The target is the pre-mRNA-splicing factor ISY1 homolog.

Target sequence: MPHSQERRPFLASECNELPKAEKWRRQIISEISKKVAQIQNAGLGEFKIRDLNDEINKLLREKGHWEVRIKELGGPDYRVRI

Starting antibody Fv, numbered sequentially along each chain: VH: EVQLVESGGGLVQPGGSLRLSCEASEIFTRVFKMNWVRQAPGKGLEWVSIIDKDGDTDYADSVKGRFTISRDNSKNTMYLQMNSLRAEDTAVYYCARQVVEFLIAFWGQGTLVTVSS VL: QSVLTQPPSVSAAPGQKVTISCSGSSSNIGSHTVSWYQQLPGTAPKLLIYDNDLRYSGIPDRFSGSKSGTSATLGITGLQTGDEADYYCGTLDKSLDTLVFGGGTKLTVL

In silico complex, binder last:
């Protein structure tokens, strides 16, 4: 039974509170980190590694949207060239 | 198992050139930023260069104009072309995979470049 | 001479706690997240901490990170002889438009 304040919105534009937007960005980074660690695990087949890469790419795009939103809300500019 | 393997290090004279390679196991690294980081003997880590999946590149000022990073996606390989080498370029060169800013979890074991007369 | 300043060395006895500081500026630590790396002798660096205070997978909770203003700190409790290594902080520097590492701190466990 999910609690609405514990569930990341699908659209970053739905979040109007900087502290919550920062929380969601950190949640996404943690999810990416866990998938990166799974890729390091010995014994994964090529298909599973490709699926993890696709999931990471999706999370990276979502992270980008939240970083734009954080800037809109007056937070730090996490968008960097490198 | 996912690994990064550097090669191409060696002894070269000042003013010479050398090309380093970094081969990524399998195709898992296509979407991540790839870095070169070097460490002179007895010294700390120094960032050198980065290339992303789209081929956008950047360089530390100390190597700009002399080093060129490139990528061959068909071979899962990244390169560092080093020209006009100097004694201060002597270092172990690591390739490293960056997922998000400063999450650099995948490192190779390094290849030694020695620039000496 | 890195723009991120770390003490050259720290030491403590097994079982004790140490902290390793990383001092920067508004153009780096003040604006961007910090990560920490352990380098055991003769090996490649290993990620410990990312996003200021998050532990990478498999890193024990004896390792902790924090950031305040333009400074960051790595904490290590319950020191073990296997913790003898060099430790580096890293972040982005907005003025240099580069990734930067601290000069490194050699930890000795007496």
């Amino acid at each position: 039974m999910p609690h609405s304040q514990e569930r990341r919105p699908f659209l970053a534009s739905e979040c109007n509170e900087l502290p919550k937007a920062e929380k969601w960005r950190r949640q996404i980074i943690s999810e990416i980190s866990k998938k990166v660690a799974q890729i390091q695990n010995a014994g994964l087949g090529e298909f599973k590694i490709r699926d993890l890469n696709d999931e990471i790419n999706k999370l990276l795009r979502e992270k980008g949207h939240w970083e734009v939103r954080i800037k809109e809300l007056g937070g730090p500019d996490y968008r960097v060239r490198i | 198992e996912v690994q990064l393997v550097e090669s191409g290090g060696g002894l070269v004279q000042p003013g010479g050139s050398l090309r380093l390679s970094c081969e990524a196991s399998e195709i898992f690294t296509r979407v991540f930023k790839m870095n070169w980081v070097r460490q002179a003997p007895g010294k700390g880590l120094e960032w050198v260069s980065i290339i992303d999946k789209d081929g956008d590149t950047d360089y530390a000022d100390s190597v700009k104009g002399r080093f060129t990073i490139s990528r061959d996606n068909s071979k899962n390989t990244m390169y560092l072309q080093m020209n006009s080498l100097r004694a201060e370029d002597t270092a172990v060169y690591y390739c490293a995979r960056q997922v998000v800013e400063f999450l650099i979890a995948f490192w190779g074991q390094g290849t030694l470049v020695t620039v000496s007369s | 001479q890195s723009v991120l300043t770390q003490p050259p060395s720290v030491s403590a006895a097994p079982g004790q706690k140490v902290t390793i500081s990383c001092s920067g500026s508004s153009s780096n630590i003040g604006s961007h997240t910090v990560s920490w790396y352990q380098q055991l002798p003769g090996t490649a660096p290993k990620l410990l901490i990312y996003d200021n205070d998050l532990r990478y997978s498999g890193i024990p909770d004896r390792f902790s990170g924090s950031k305040s203003g333009t400074s960051a700190t790595l904490g290590i409790t319950g020191l073990q002889t296997g913790d003898e290594a060099d430790y580096y902080c890293g972040t982005l520097d907005k003025s240099l438009d580069t990734l930067v590492f601290g000069g490194g701190t050699k930890l000795t466990v007496l």

All structures and binding effects described here are computed predictions, and none has been measured.

What happens with VH Thr29→Trp, VH Phe106→Asn and VL Tyr56→Thr? Thr29 grazes target Asn53, Phe106 rests on target Val36, Ile39 and Gln40, and Tyr56 contacts target Ala37 and hydrogen-bonds to Gln40.

Result: The modelled interface deteriorates sharply, with no reliable placement of the antibody. Removing two aromatic rings from one target helix is a likely cause, though the mutations cannot be separated.

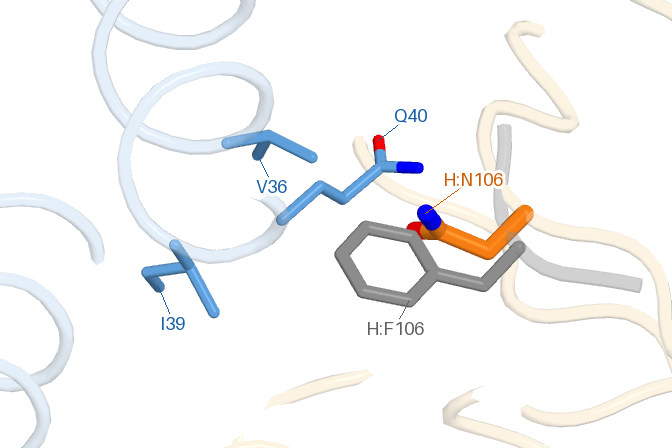
VH Phe106→Asn, with the old side chain gray, the new one orange, and target Val36, Ile39 and Gln40 blue. In every panel, a dashed line is a polar contact in that particular model; a bond that most other predictions lack is treated as absent in the text.

How does a mutant with VH Arg30→Gly, VL Tyr50→Lys and VL Asp51→Glu fare? Arg30 has no stable contact, Tyr50 lies against target Ile29 and Ser33, hydrogen-bonding to the serine, and Asp51 forms a salt bridge with target Arg25.

Result: The deterioration is large, and no convincing complex emerges. Lysine may be a poor substitute for a ring beside this arginine-rich stretch of the target.

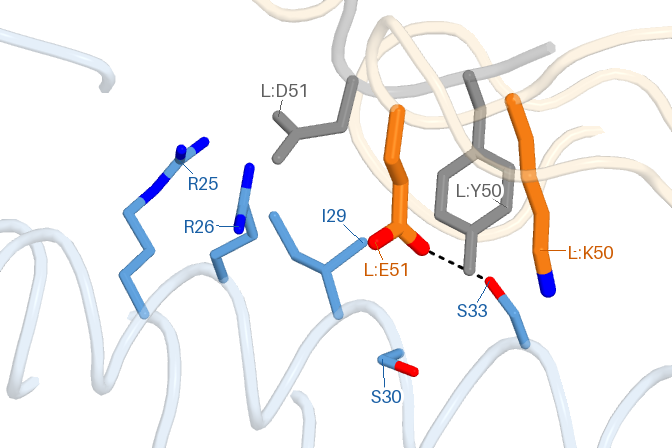
VL Asp51→Glu and Tyr50→Lys beside target Arg25, Arg26, Ile29 and Ser33.

What about VH Val100→Asn with VL Tyr50→Asp? Val100 sits against target Ile32 and Lys63, and Tyr50 covers target Ile29 and Ser33.

Result: The modelled interface deteriorates. Asn100 only brushes target Ile29, Leu60 and Lys63, and Asp50 scarcely reaches Ile29. Small polar groups probably suit this largely nonpolar surface poorly.

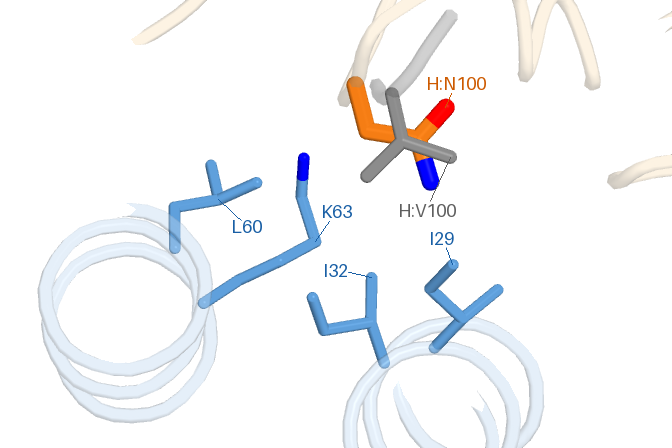
VH Val100→Asn among target Ile29, Ile32, Leu60 and Lys63.

What do VH Val100→Ile, VL Ser31→Arg and VL Leu54→Met do? Val100 contacts target Ile32 and Lys63, Ser31 has no regular partner, and Leu54 leans on target Arg26.

Result: The modelled interface improves, and this mutant replaces the start as the running best. Ile100 meets target Ile29 and Lys63, Met54 spans target Arg26 and Ser30, and VL Asp51 gains a backbone hydrogen bond with Arg26. Since VL Arg31 stays free, better nonpolar packing is the likelier explanation.

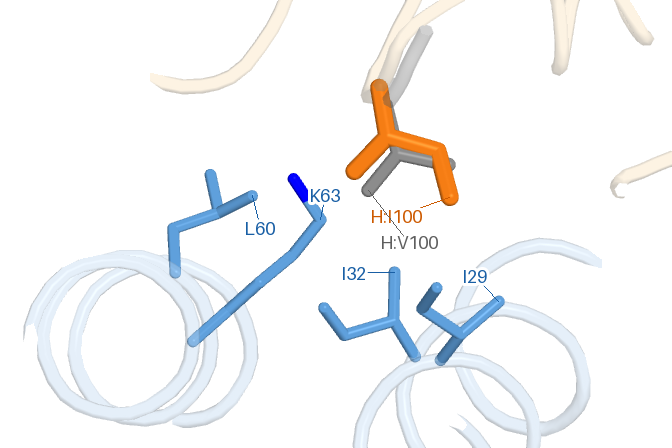
VH Val100→Ile among target Ile29, Ile32, Leu60 and Lys63.

What follows from VH Glu101→Pro, VL Met54→Leu and VL Leu99→Ala? Glu101 forms salt bridges with target Arg25 and Lys63 but lies near the like-charged Glu67. Met54 touches target Arg26 and Ser30, and Leu99 touches target Ile82.

Result: The modelled interface is essentially unchanged, so the running best stays. Pro101 settles on target Val80, while Leu54 loses Ser30 and Ala99 hardly reaches Ile82. Gains and losses may cancel.

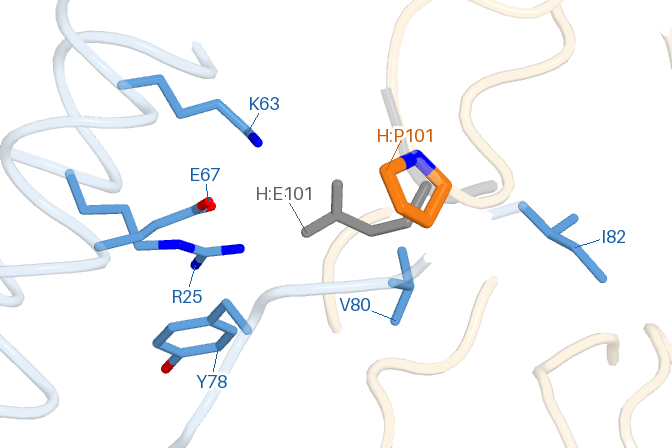
VH Glu101→Pro with target Arg25, Lys63, Glu67 and Val80.

How about VH Phe28→Ile with VL Tyr50→Arg? Phe28 contacts target Ile39, and Tyr50 lies on target Ile29 and Ser33.

Result: The modelled interface deteriorates severely, leaving no dependable binding orientation. A third replacement of Tyr50 accompanies a loss, suggesting that its ring and hydroxyl matter.

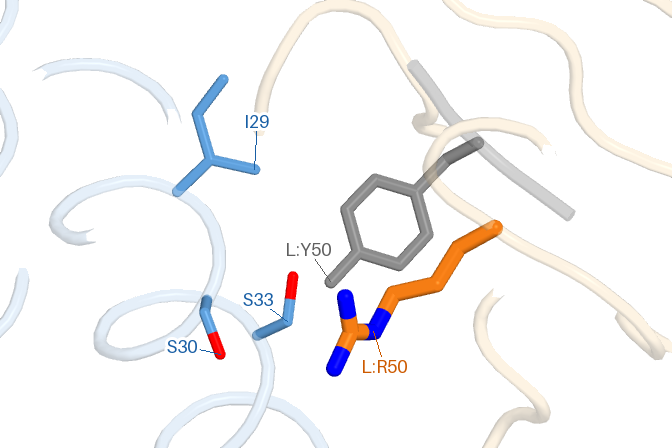
VL Tyr50→Arg beside target Ile29, Ser30 and Ser33.

What is the effect of VH Lys33→Asp, VL Tyr56→His and VL Leu99→Tyr? Lys33 and Leu99 both touch target Ile82, while Tyr56 covers target Val36 and Ala37 and hydrogen-bonds to Gln40.

Result: A large deterioration leaves the antibody's position uncertain. Charge reversal and added bulk around Ile82 could be responsible, as could histidine's shorter reach.

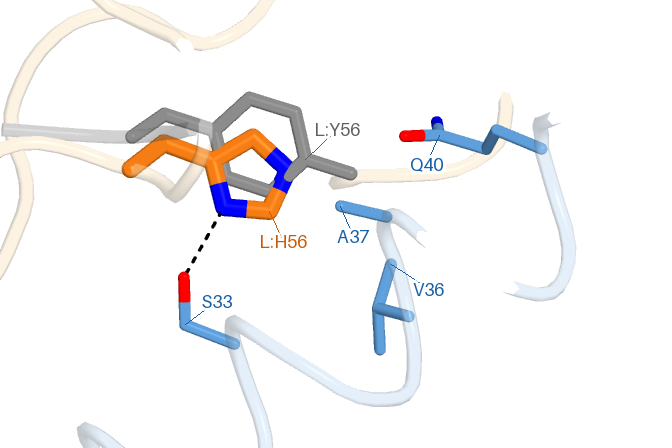
VL Tyr56→His near target Val36, Ala37 and Gln40.

Where do VH Lys33→Trp and VL Asp51→Met lead? Lys33 rests on target Ile82, and Asp51 pairs with target Arg25 and Arg26.

Result: The modelled interface deteriorates. Trp33 only skims target Arg81 and Ile82, and Met51 trades the salt bridges for contact with target Ile29. That packing probably cannot repay the lost charge pairing.

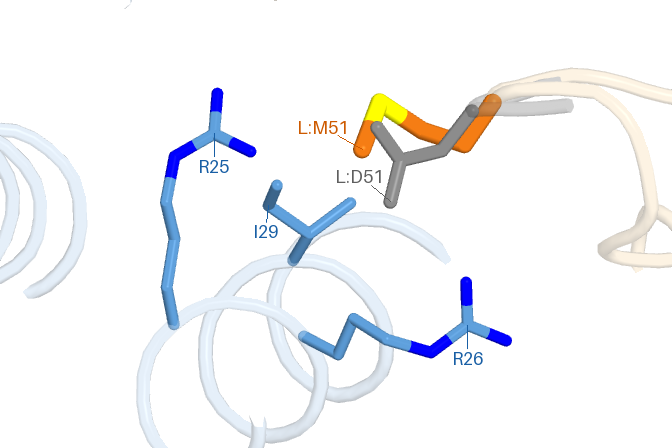
VL Asp51→Met with target Arg25, Arg26 and Ile29.

What if VH Ile100→Pro accompanies VL Tyr56→Asn? Ile100 contacts target Ile29 and Lys63, and Tyr56 engages target Val36, Ala37 and Gln40.

Result: No trustworthy complex is predicted, and the deterioration is steep. Proline may distort CDR-H3, while asparagine lacks tyrosine's broad packing surface.

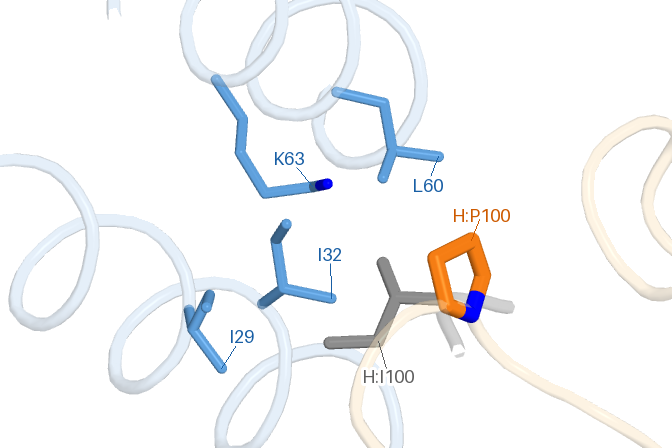
VH Ile100→Pro among target Ile29, Ile32, Leu60 and Lys63.

How do VH Ile27→Val, VH Asp58→Glu and VL Tyr56→Lys perform? Ile27 grazes target Glu46 and Asn53, Asp58 pairs with target Arg81, and Tyr56 meets target Val36, Ala37 and Gln40.

Result: The modelled interface deteriorates greatly. Val27 makes no lasting contact, Glu58 keeps the salt bridge and adds packing, and Lys56 merely brushes Gln40. VH Phe106 also loses target Ile39, so damage around the tyrosine's site seems the likeliest cause.

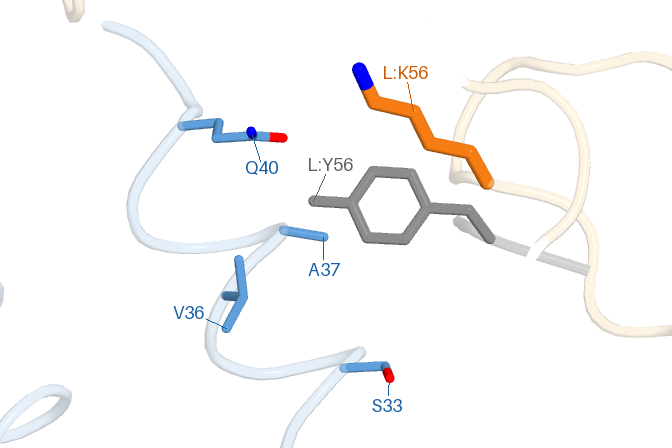
VL Tyr56→Lys near target Val36, Ala37 and Gln40.

What comes of VH Phe28→Pro, VH Val31→Pro and VL Leu99→Ala? Phe28 touches target Ile39, Val31 touches target Asn53, Ile56 and Asn57, and Leu99 touches target Ile82.

Result: There is a marked deterioration. Pro28 only grazes Asn53, Pro31 keeps just Asn57, Ala99 scarcely meets Ile82, and VH Arg30 loses a salt bridge to target Asp54. Two prolines together may reshape CDR-H1.

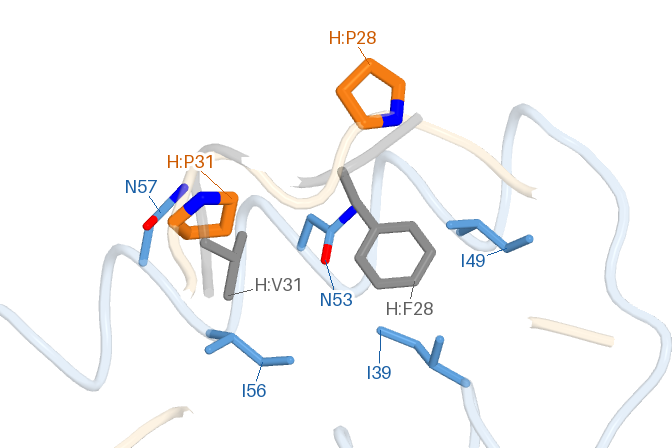
VH Phe28→Pro and Val31→Pro with target Ile39, Asn53, Ile56 and Asn57.

And VH Gln98→Leu with VL Thr33→Ile? Gln98 hydrogen-bonds to the backbone of target Ile82, and Thr33 lightly touches target Tyr78.

Result: The modelled interface deteriorates, with neither new residue holding a contact. Leucine's side chain cannot make the hydrogen bond, which may explain part of the loss.

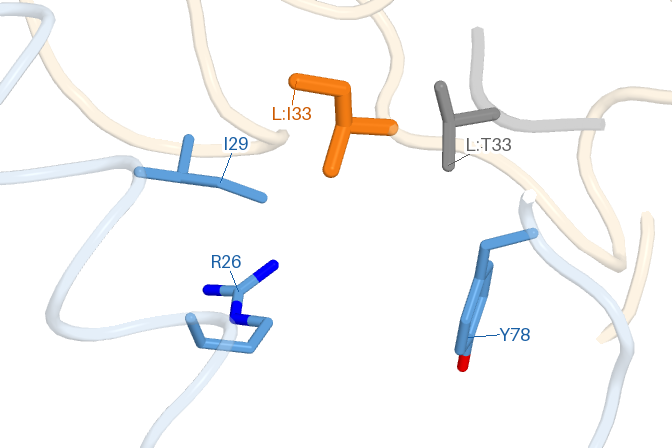
VL Thr33→Ile with target Arg26, Ile29 and Tyr78.

What do VH Thr29→Gly and VL Leu92→Val bring? Thr29 has no stable contact in the running best, and Leu92 rests on target Val80 and Ile82.

Result: The modelled interface improves, and both mutations join the running best. Gly29 stays free and Val92 keeps the same partners, so the contacts do not explain the gain.

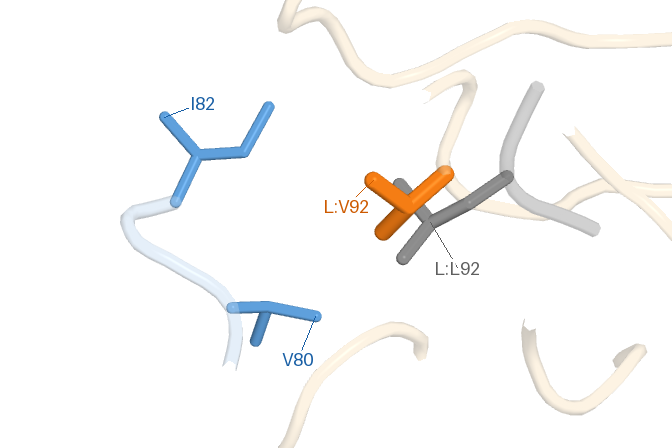
VL Leu92→Val beside target Val80 and Ile82.

How does VH Val31→Pro combine with VH Glu101→Pro? In the current model, Val31 has no steady partner, and Glu101 only skims target Tyr78 and Val80.

Result: This mutant improves the modelled interface and becomes the running best. Pro101 rests on Val80, and although Pro31 stays free, neighbouring VH Phe32 gains target Asn53, Ile56 and Asn57. The prolines may steady useful loop shapes. Each appeared earlier without a gain, so their context seems to matter.

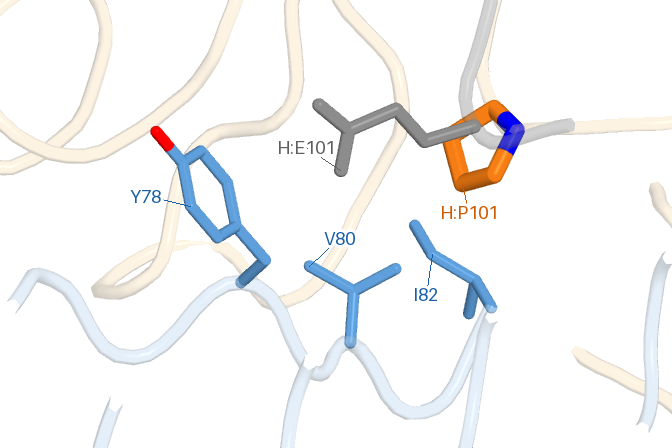
VH Glu101→Pro near target Tyr78, Val80 and Ile82.

What about VH Ala105→Gly, VL Tyr50→Ser and VL Thr98→Asp? Ala105 makes a backbone hydrogen bond to target Gln40, Tyr50 covers target Ile29 and Ser33, and Thr98 grazes target Ile82.

Result: The modelled interface deteriorates heavily. Gly105 and Asp98 preserve the old contacts, whereas Ser50 holds none. A hydroxyl without the ring is apparently not enough.

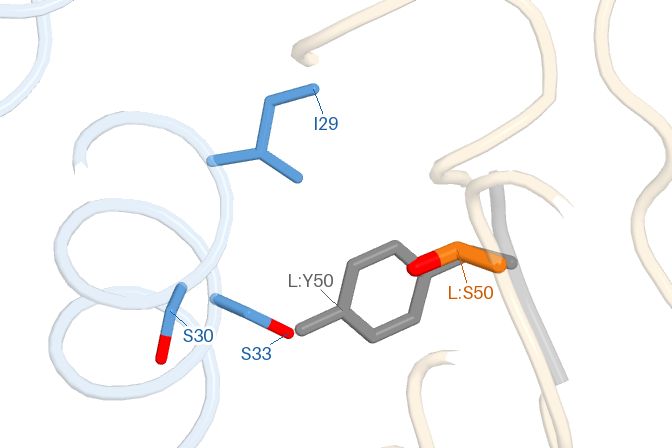
VL Tyr50→Ser beside target Ile29, Ser30 and Ser33.

What happens with VH Arg97→Lys, VL Tyr50→Ser and VL Met54→Thr? Arg97 hydrogen-bonds to target Asn53, Tyr50 engages target Ile29 and Ser33, and Met54 leans on target Arg26.

Result: The deterioration is again large. None of the new residues keeps a contact, plausibly because all are shorter, and VH Phe32 loses its packing too.

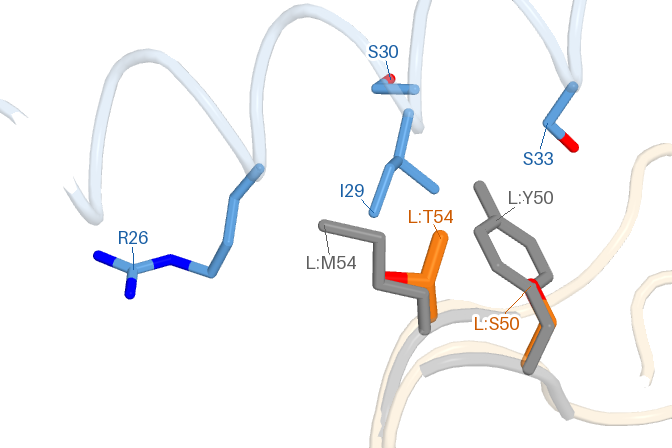
VL Tyr50→Ser and Met54→Thr with target Arg26, Ile29, Ser30 and Ser33.

The best design overall carries VH Thr29→Gly, Val31→Pro, Val100→Ile and Glu101→Pro, with VL Ser31→Arg, Leu54→Met and Leu92→Val. Its interface is confidently modelled and greatly improved over the start.

Final sequence: VH: EVQLVESGGGLVQPGGSLRLSCEASEIFGRPFKMNWVRQAPGKGLEWVSIIDKDGDTDYADSVKGRFTISRDNSKNTMYLQMNSLRAEDTAVYYCARQVIPFLIAFWGQGTLVTVSS VL: QSVLTQPPSVSAAPGQKVTISCSGSSSNIGRHTVSWYQQLPGTAPKLLIYDNDMRYSGIPDRFSGSKSGTSATLGITGLQTGDEADYYCGTVDKSLDTLVFGGGTKLTVL

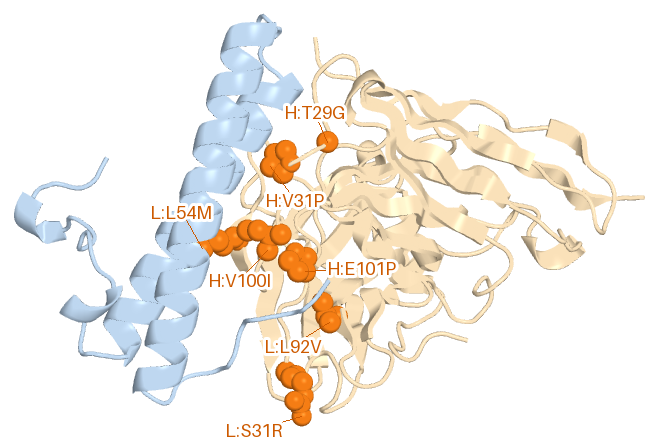
The final complex, with the target pale blue, the antibody pale orange, and side chains that differ from the start as orange spheres.

So what does this target want from a binder? Along its helix from Ile29 to Gln40, the predictions favor tyrosines at VL 50 and 56, which both pack and hydrogen-bond, and phenylalanine at VH 106. They favor nonpolar VH Val99 and Ile100 between that helix and target Leu60, with VH Phe32 and Arg97 at target Asn53.

They also favor aspartates facing the target's arginines: VL 51 and 53 near Arg25 and Arg26, and VH 58 and VL 97 at Arg81. Around target Val80 and Ile82, they favor aliphatic VH Ile50, VH Pro101, VL Val92 and VL Leu99, with VH Lys33 bonding to the target backbone.

They disfavor replacing either tyrosine with a smaller or charged residue, making VH 100 polar, and trading salt bridges or hydrogen bonds for nonpolar bulk. Because every mutant combines mutations, each single-position preference remains an inference.